A binder for this site on an FHA domain-containing protein from a Verrucomicrobiales bacterium faced a mixed chemical problem. Nonpolar side chains lay next to acidic and basic ones on a few strands and their neighboring loops, so covering the surface also meant accommodating its charges and backbone polar groups. The candidate was a nanobody, altered one residue at a time. Nothing was measured at the bench: all structures and all effects on binding were computed.

Target sequence: MFFLCIYKGKERMIEVERRQIIIGRPSSSLGHPDLNLQPDKNVSRRHARIFLKDGCYWIEDLGSRLGVLVNGLRVKDPRRVTFGDRILIGRTEVRMVSTELQK

Starting nanobody: QVQLQESGGGLVQAGGSLRLSCAASGRTSSIFKMGWFRQAPGKEREFVAAINLSGGSTNYADSVKGRFTISRDNAKNTVYLQMNSLKPEDTAVYYCAAVALRGSGREYQYWGQGTQVTVSS

Computed backbone of the complex, before any changes:
Amino acid sequence: MFFLCIYKGKERMIEVERRQIIIGRPSSSLGHPDLNLQPDKNVSRRHARIFLKDGCYWIEDLGSRLGVLVNGLRVKDPRRVTFGDRILIGRTEVRMVSTELQK
Amino acid sequence: QVQLQESGGGLVQAGGSLRLSCAASGRTSSIFKMGWFRQAPGKEREFVAAINLSGGSTNYADSVKGRFTISRDNAKNTVYLQMNSLKPEDTAVYYCAAVALRGSGREYQYWGQGTQVTVSS
């Protein structure tokens, strides 16, 4: 899975090879997340989780301080997320990047 | 620190072939993975292929499996993308990218300027 992360105008392409992806920033007690959003200080250590369920990707807020937005809408319960959706975590925009051809 | 230079792009008819090259220079001993991404006008950048430089293992996007082959020249710090059976939907700017040994080690930190591939019908 590839993620495009945009923070303060800087884009990063990050590869994560896991079925469940913890999104956050590192801590000494919890280690490194699967998707590390440093240097965004507005990101919780365990902020969100992306996981595969029933053939679909889902996103879940893990009790973060600032919450998770998908296309501008607050995530209260786990919900579907797909390629091209704009996920806001802290002040970082996160997008899942497809490995399929787009039409 | 590390510079990537693509070459081999151009115009080709559908069904044709092209071979892209990416030469790495500078502090190349820190690079452990190289790959290709592409971006068509009005679309998001997408993964194409990657190769691990230490073990030679490869990974491909499903859309290019069986048509594209990534390889490397051990002596030249160069990777190649052999593109066969090209389709109009393969038209894009192709970017070489490299992963260095730092932190999590999964960020594509270095990028070339891109080379245009145009596949005409």

In the starting model, binder CDR3 residues Arg106 and Tyr108 formed backbone-to-backbone hydrogen bonds with target Glu15 and Met13, respectively. The binder's framework aromatics Phe37, Phe47 and Trp111 together covered target Phe2 and Met13. Salt bridges joined binder Lys33 to target Glu15 and binder Glu44 to target Arg95.

The first variant, N59S, changed a CDR2 asparagine that only grazed target Glu15. Computed binding stayed about level, and the starting design was retained. Serine made no lasting contact with the target, which suggested that the asparagine's marginal contact had contributed little.

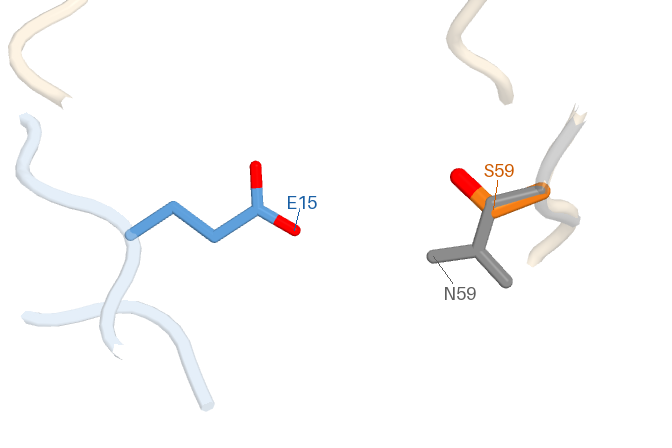
N59S is shown near target Glu15, with the old side chain in gray, the new one in orange and the target in blue. Dashes in these pictures mark polar contacts in a single prediction; some don't hold up in repeat predictions, and the text doesn't count them.

S104K replaced a CDR3 serine that had no consistent partner on the target. The change was computed to be roughly neutral and was not kept. The lysine sat close to the like charge of target Arg12, while binder Glu107 gained a salt bridge to that same arginine. The repulsion and the attraction may have offset each other.

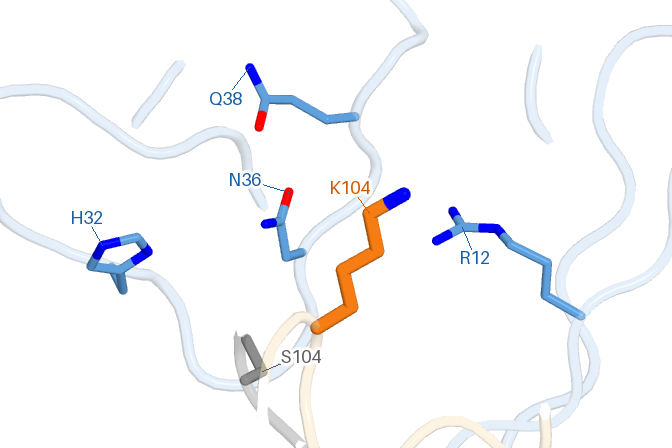
S104K is shown with target Arg12, His32, Asn36 and Gln38.

R106Y altered the CDR3 arginine that lay against target Glu15 and paired with its backbone. Computed binding went up, making this the best design so far. Tyrosine preserved both interactions. Elsewhere, binder Asp62 gained a backbone hydrogen bond with target Thr99, and binder Ser104 bonded to the backbone of target Pro33 and rested against Asp34. Since the arginine had formed no salt bridge, its charge was perhaps dispensable, and the ring may have seated the binder better.

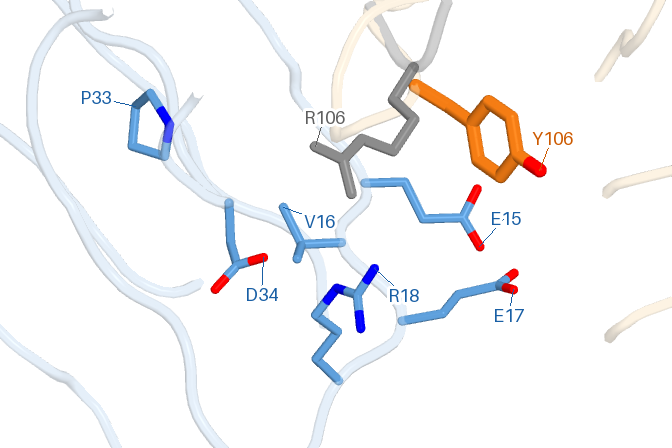
R106Y is shown beside target residues Glu15 through Arg18, with Pro33 and Asp34.

On that background, G105Q added a side chain where a CDR3 glycine had only brushed target Ile14, Glu15, Val16 and Asp34. The change was predicted to stabilize the complex, and R106Y+G105Q became the best design so far. Glutamine lay against target Ile14 and Asn36 and hydrogen-bonded to the Asn36 backbone, although binder Ser104 lost its contacts with Pro33 and Asp34. Glutamine's methylene groups and neutral amide plausibly suited a spot where a nonpolar side chain adjoined accessible backbone.

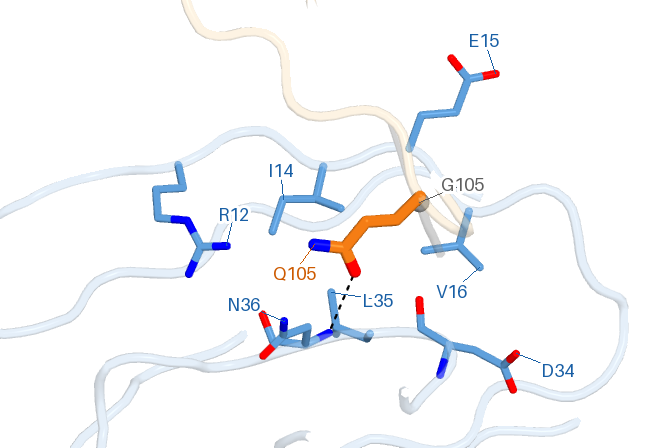
G105Q is shown among target residues including Ile14, Glu15, Val16, Asp34 and Asn36.

Y106F removed the hydroxyl from binder Tyr106, which now touched target Glu17 as well as Glu15. Predicted binding was essentially unchanged, so tyrosine stayed. Phenylalanine contacted both glutamates and kept the backbone bond to Glu15, implying that the ring mattered more than the hydroxyl.

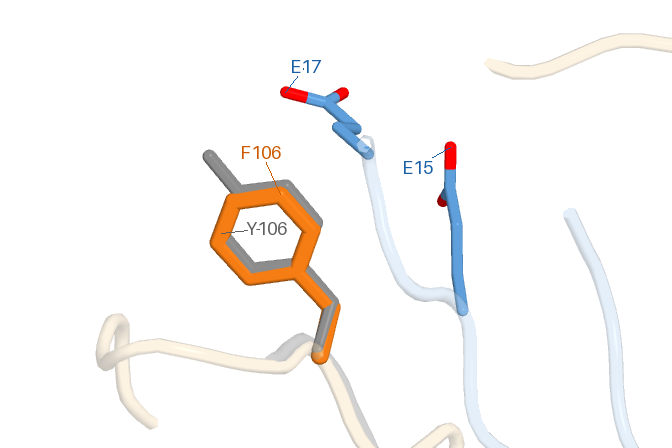
Y106F is shown with target Glu15 and Glu17.

N59Y put an aromatic ring in place of binder Asn59, then in glancing contact with target Phe2 and Glu15. Computed binding went down, and the variant was set aside. The tyrosine reached target Leu101, but binder Phe47 lost a backbone hydrogen bond with target Ser98, and binder Phe47 and Ala61 both lost contact with target Thr99. The added bulk apparently gained a contact at the expense of the framework's fit along this loop.

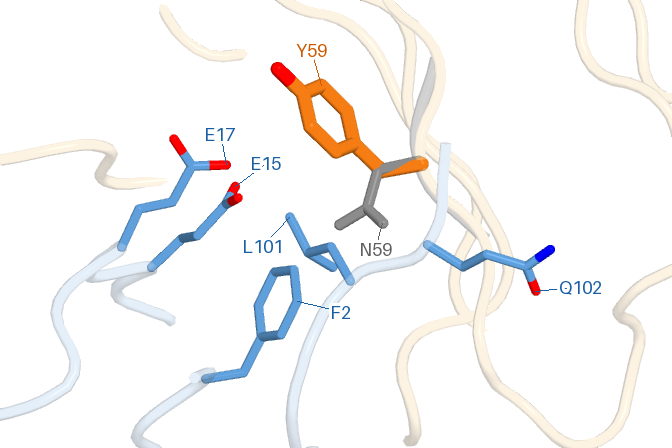
N59Y is shown with target Phe2, Glu15, Glu17, Leu101 and Gln102.

Y106G deleted the binder side chain that rested on target Glu15 and Glu17. This was computed to be unfavorable and was not adopted. Glycine kept the backbone bond to Glu15 but lost the packing, and the binder shifted, giving up the contacts of its residues Ala61 to Ser63 with target Thr99 and Leu101. A side chain at 106 probably helped to orient the whole nanobody, and glycine's flexibility may have compounded the loss.

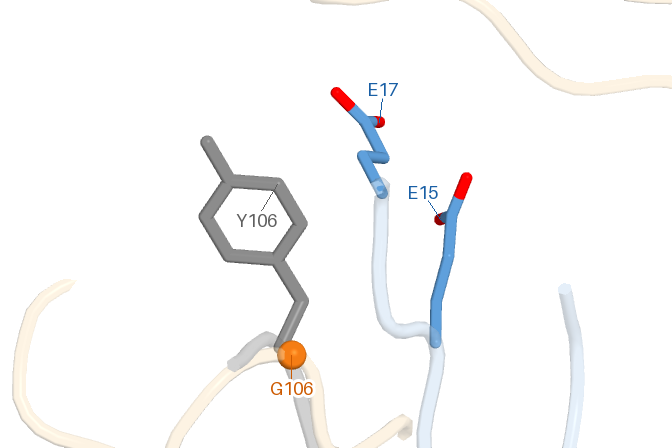
Y106G is shown beside target Glu15 and Glu17.

N59D exchanged the amide of binder Asn59, at the fringe of target Phe2 and Glu15, for a carboxylate. Computed binding fell sharply, and asparagine was retained. No reliable arrangement of the complex emerged, so new contacts could not be read. Because aspartate is about the size of asparagine, and neutral serine had been tolerated, repulsion from target Glu15 was a likely cause.

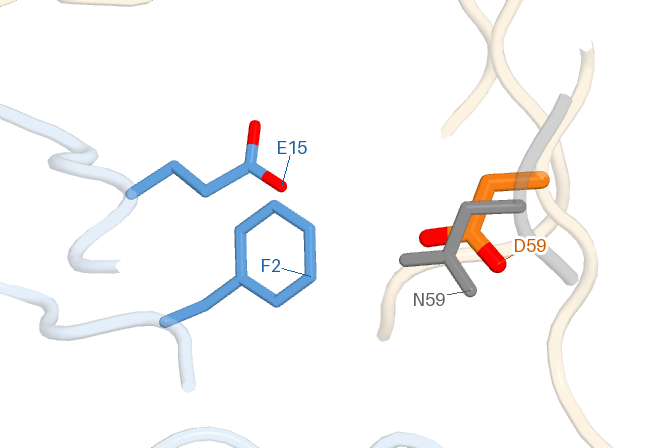
N59D is shown with target Phe2 and Glu15.

Q105R replaced the binder glutamine that touched target Ile14 and bonded to the backbone of Asn36. It was predicted to destabilize the complex greatly and was discarded. The binder could not be placed with confidence. Arginine may have been too long for a space that accepted glycine and glutamine, or may have brought its charge too near target Arg12.

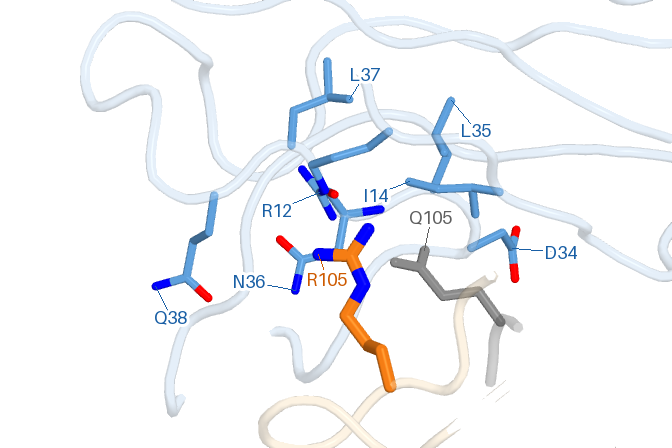
Q105R is laid onto the earlier design's pose, near target residues including Arg12, Ile14 and Asn36.

Y108M changed the CDR3 tyrosine that lay on target Phe2 and Met13, paired with the Met13 backbone and hydrogen-bonded to Glu15. The computed effect was strongly unfavorable, leaving the best design so far as it was. The variant had no well-defined binding position. Methionine is nonpolar but flexible, and presumably could replace neither the flat ring nor its hydroxyl.

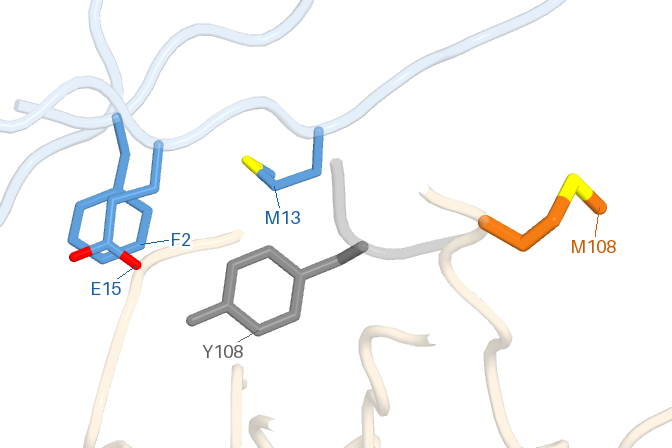
Y108M is overlaid on the earlier design's pose, with target Phe2, Met13 and Glu15.

Y108L offered a branched side chain in place of the same tyrosine and its contacts with target Phe2, Met13 and Glu15. Computed binding dropped steeply, and the change was rejected. Again the modelled complex was too uncertain to interpret. Together with methionine, leucine suggested that hydrophobicity alone was insufficient here.

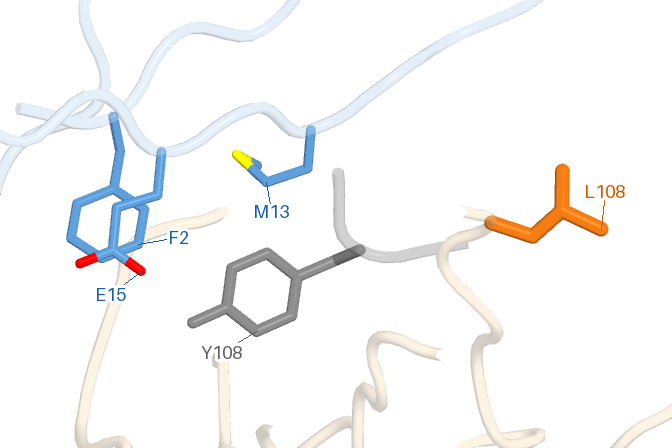
Y108L is placed on the earlier design's pose, beside target Phe2, Met13 and Glu15.

K33E reversed the charge of the CDR1 lysine, which by this stage formed salt bridges with both target Glu15 and Glu17. A large destabilization was predicted, so lysine remained. No dependable binding geometry was found. The probable reason was electrostatic, since a carboxylate now stood where the target's glutamates had found their counterion.

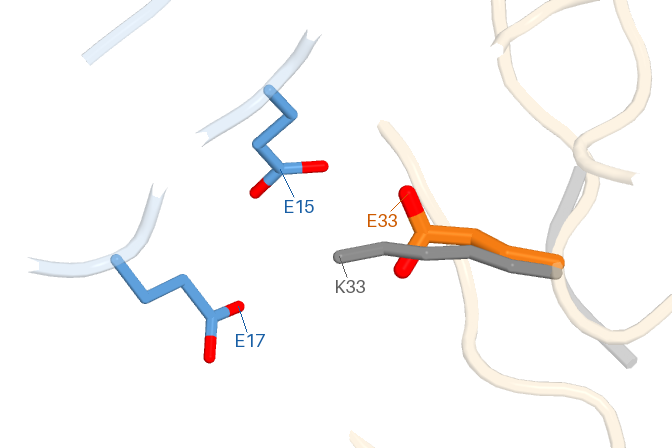
K33E is laid onto the earlier design's pose, with target Glu15 and Glu17.

S104G trimmed binder Ser104, which only skimmed target His32 and Pro33. Computed binding went down by a wide margin, and the change was dropped. Glycine had no persistent target contact, binder Tyr106 lost its packing on target Glu15, and binder Tyr108 lost its hydrogen bond to that residue. The bond between binder Phe47 and target Ser98 also disappeared, while binder Arg102 approached the like charge of target Arg12. Extra backbone freedom may have let CDR3 rearrange, which would explain why so lightly engaged a residue mattered.

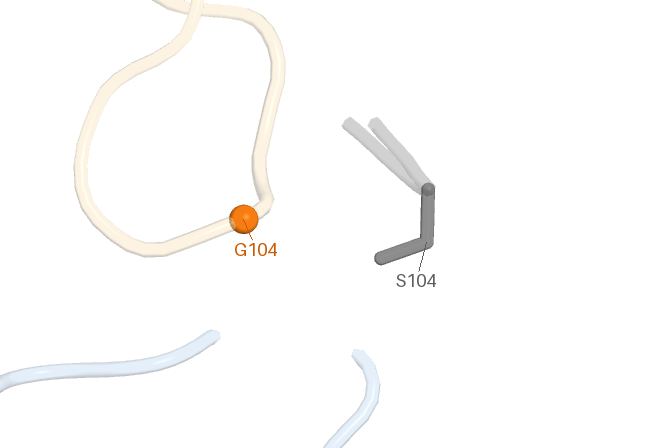
S104G is shown with the old binder laid onto the new pose and no target residue near enough to be drawn.

K33Q substituted a neutral amide for the binder lysine bridging target Glu15 and Glu17. The variant was computed to be highly unfavorable and was not carried forward. Its placement on the target was unresolved. With neutralization and reversal both so costly, the positive charge itself appeared to be needed.

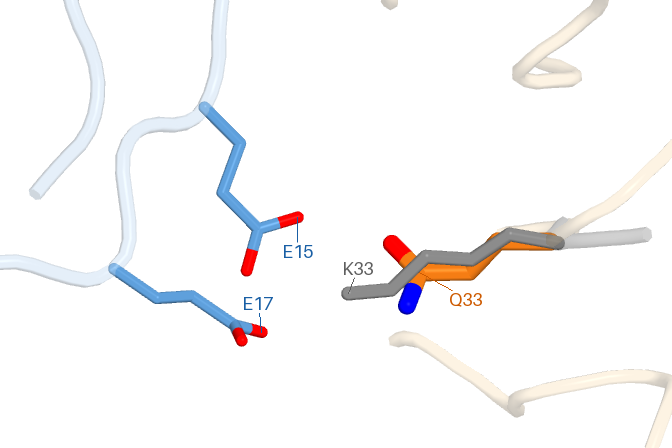
K33Q is overlaid on the earlier design's pose, beside target Glu15 and Glu17.

Y108R introduced a positive charge where binder Tyr108 met target Phe2, Met13 and Glu15. It was predicted to destabilize the complex severely, and tyrosine was kept. There was no trustworthy model of the new contacts. Arginine might in principle have paired with Glu15, but like methionine and leucine it lacked the aromatic ring that seemed to suit Phe2 and Met13.

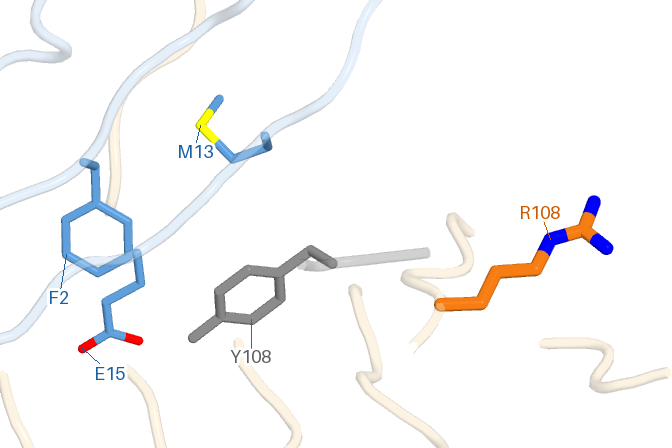
Y108R is placed on the earlier design's pose, with target Phe2, Met13 and Glu15.

S104R put a long, basic side chain in place of the binder serine at the edge of target His32 and Pro33. Computed binding rose, and the change joined the best design so far. Arginine settled against His32, perhaps because its flat guanidinium group suited the histidine ring. Lysine had made little difference here, but it was tried before positions 105 and 106 changed, so the contrast could have reflected either the side chain or its surroundings.

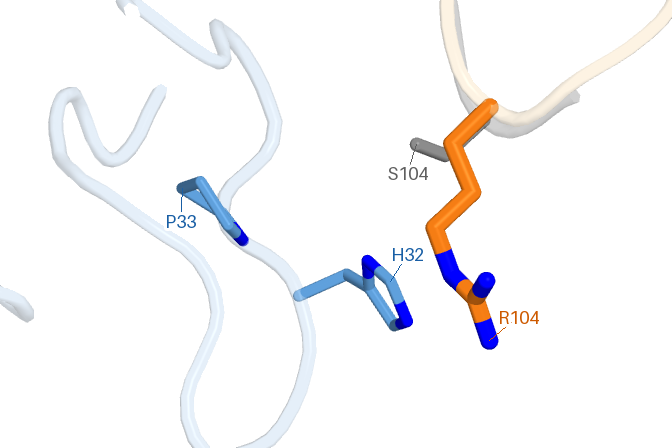
S104R is shown with target His32 and Pro33.

The best design overall was S104R+G105Q+R106Y, with three adjacent changes in CDR3. Its computed binding was far above that of the starting nanobody, although confidence in the predicted interface was moderate.

Final nanobody: QVQLQESGGGLVQAGGSLRLSCAASGRTSSIFKMGWFRQAPGKEREFVAAINLSGGSTNYADSVKGRFTISRDNAKNTVYLQMNSLKPEDTAVYYCAAVALRGRQYEYQYWGQGTQVTVSS

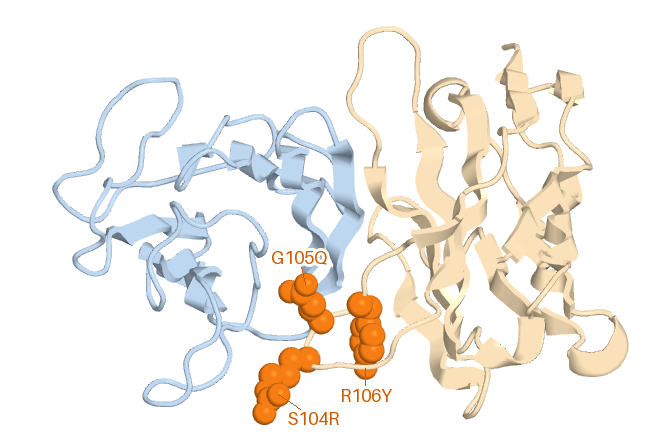
The whole final complex is shown with the target in pale blue, the binder in pale orange and the side chains changed by S104R+G105Q+R106Y as orange spheres.

The predictions favored a binder whose CDR3 paired with the target backbone at Met13 and Glu15, supported by a positive charge at binder position 33 for target Glu15 and Glu17. Within CDR3, they preferred tyrosine at 108 for target Phe2, Met13 and Glu15, an aromatic ring at 106 over the glutamates, glutamine at 105 for target Ile14 and the Asn36 backbone, and arginine at 104 against target His32. The binder's framework aromatics and its salt bridges from Glu44 to target Arg95 and from Glu107 to target Arg12 also belonged to the modelled interface, but were never varied. Binder position 59 was best left small and neutral, beside the framework contacts with target Ser98 to Leu101. The models argued against glycine at 104 or 106, arginine at 105, bulk or negative charge at 59, nonaromatic replacements at 108, and loss of the positive charge at 33.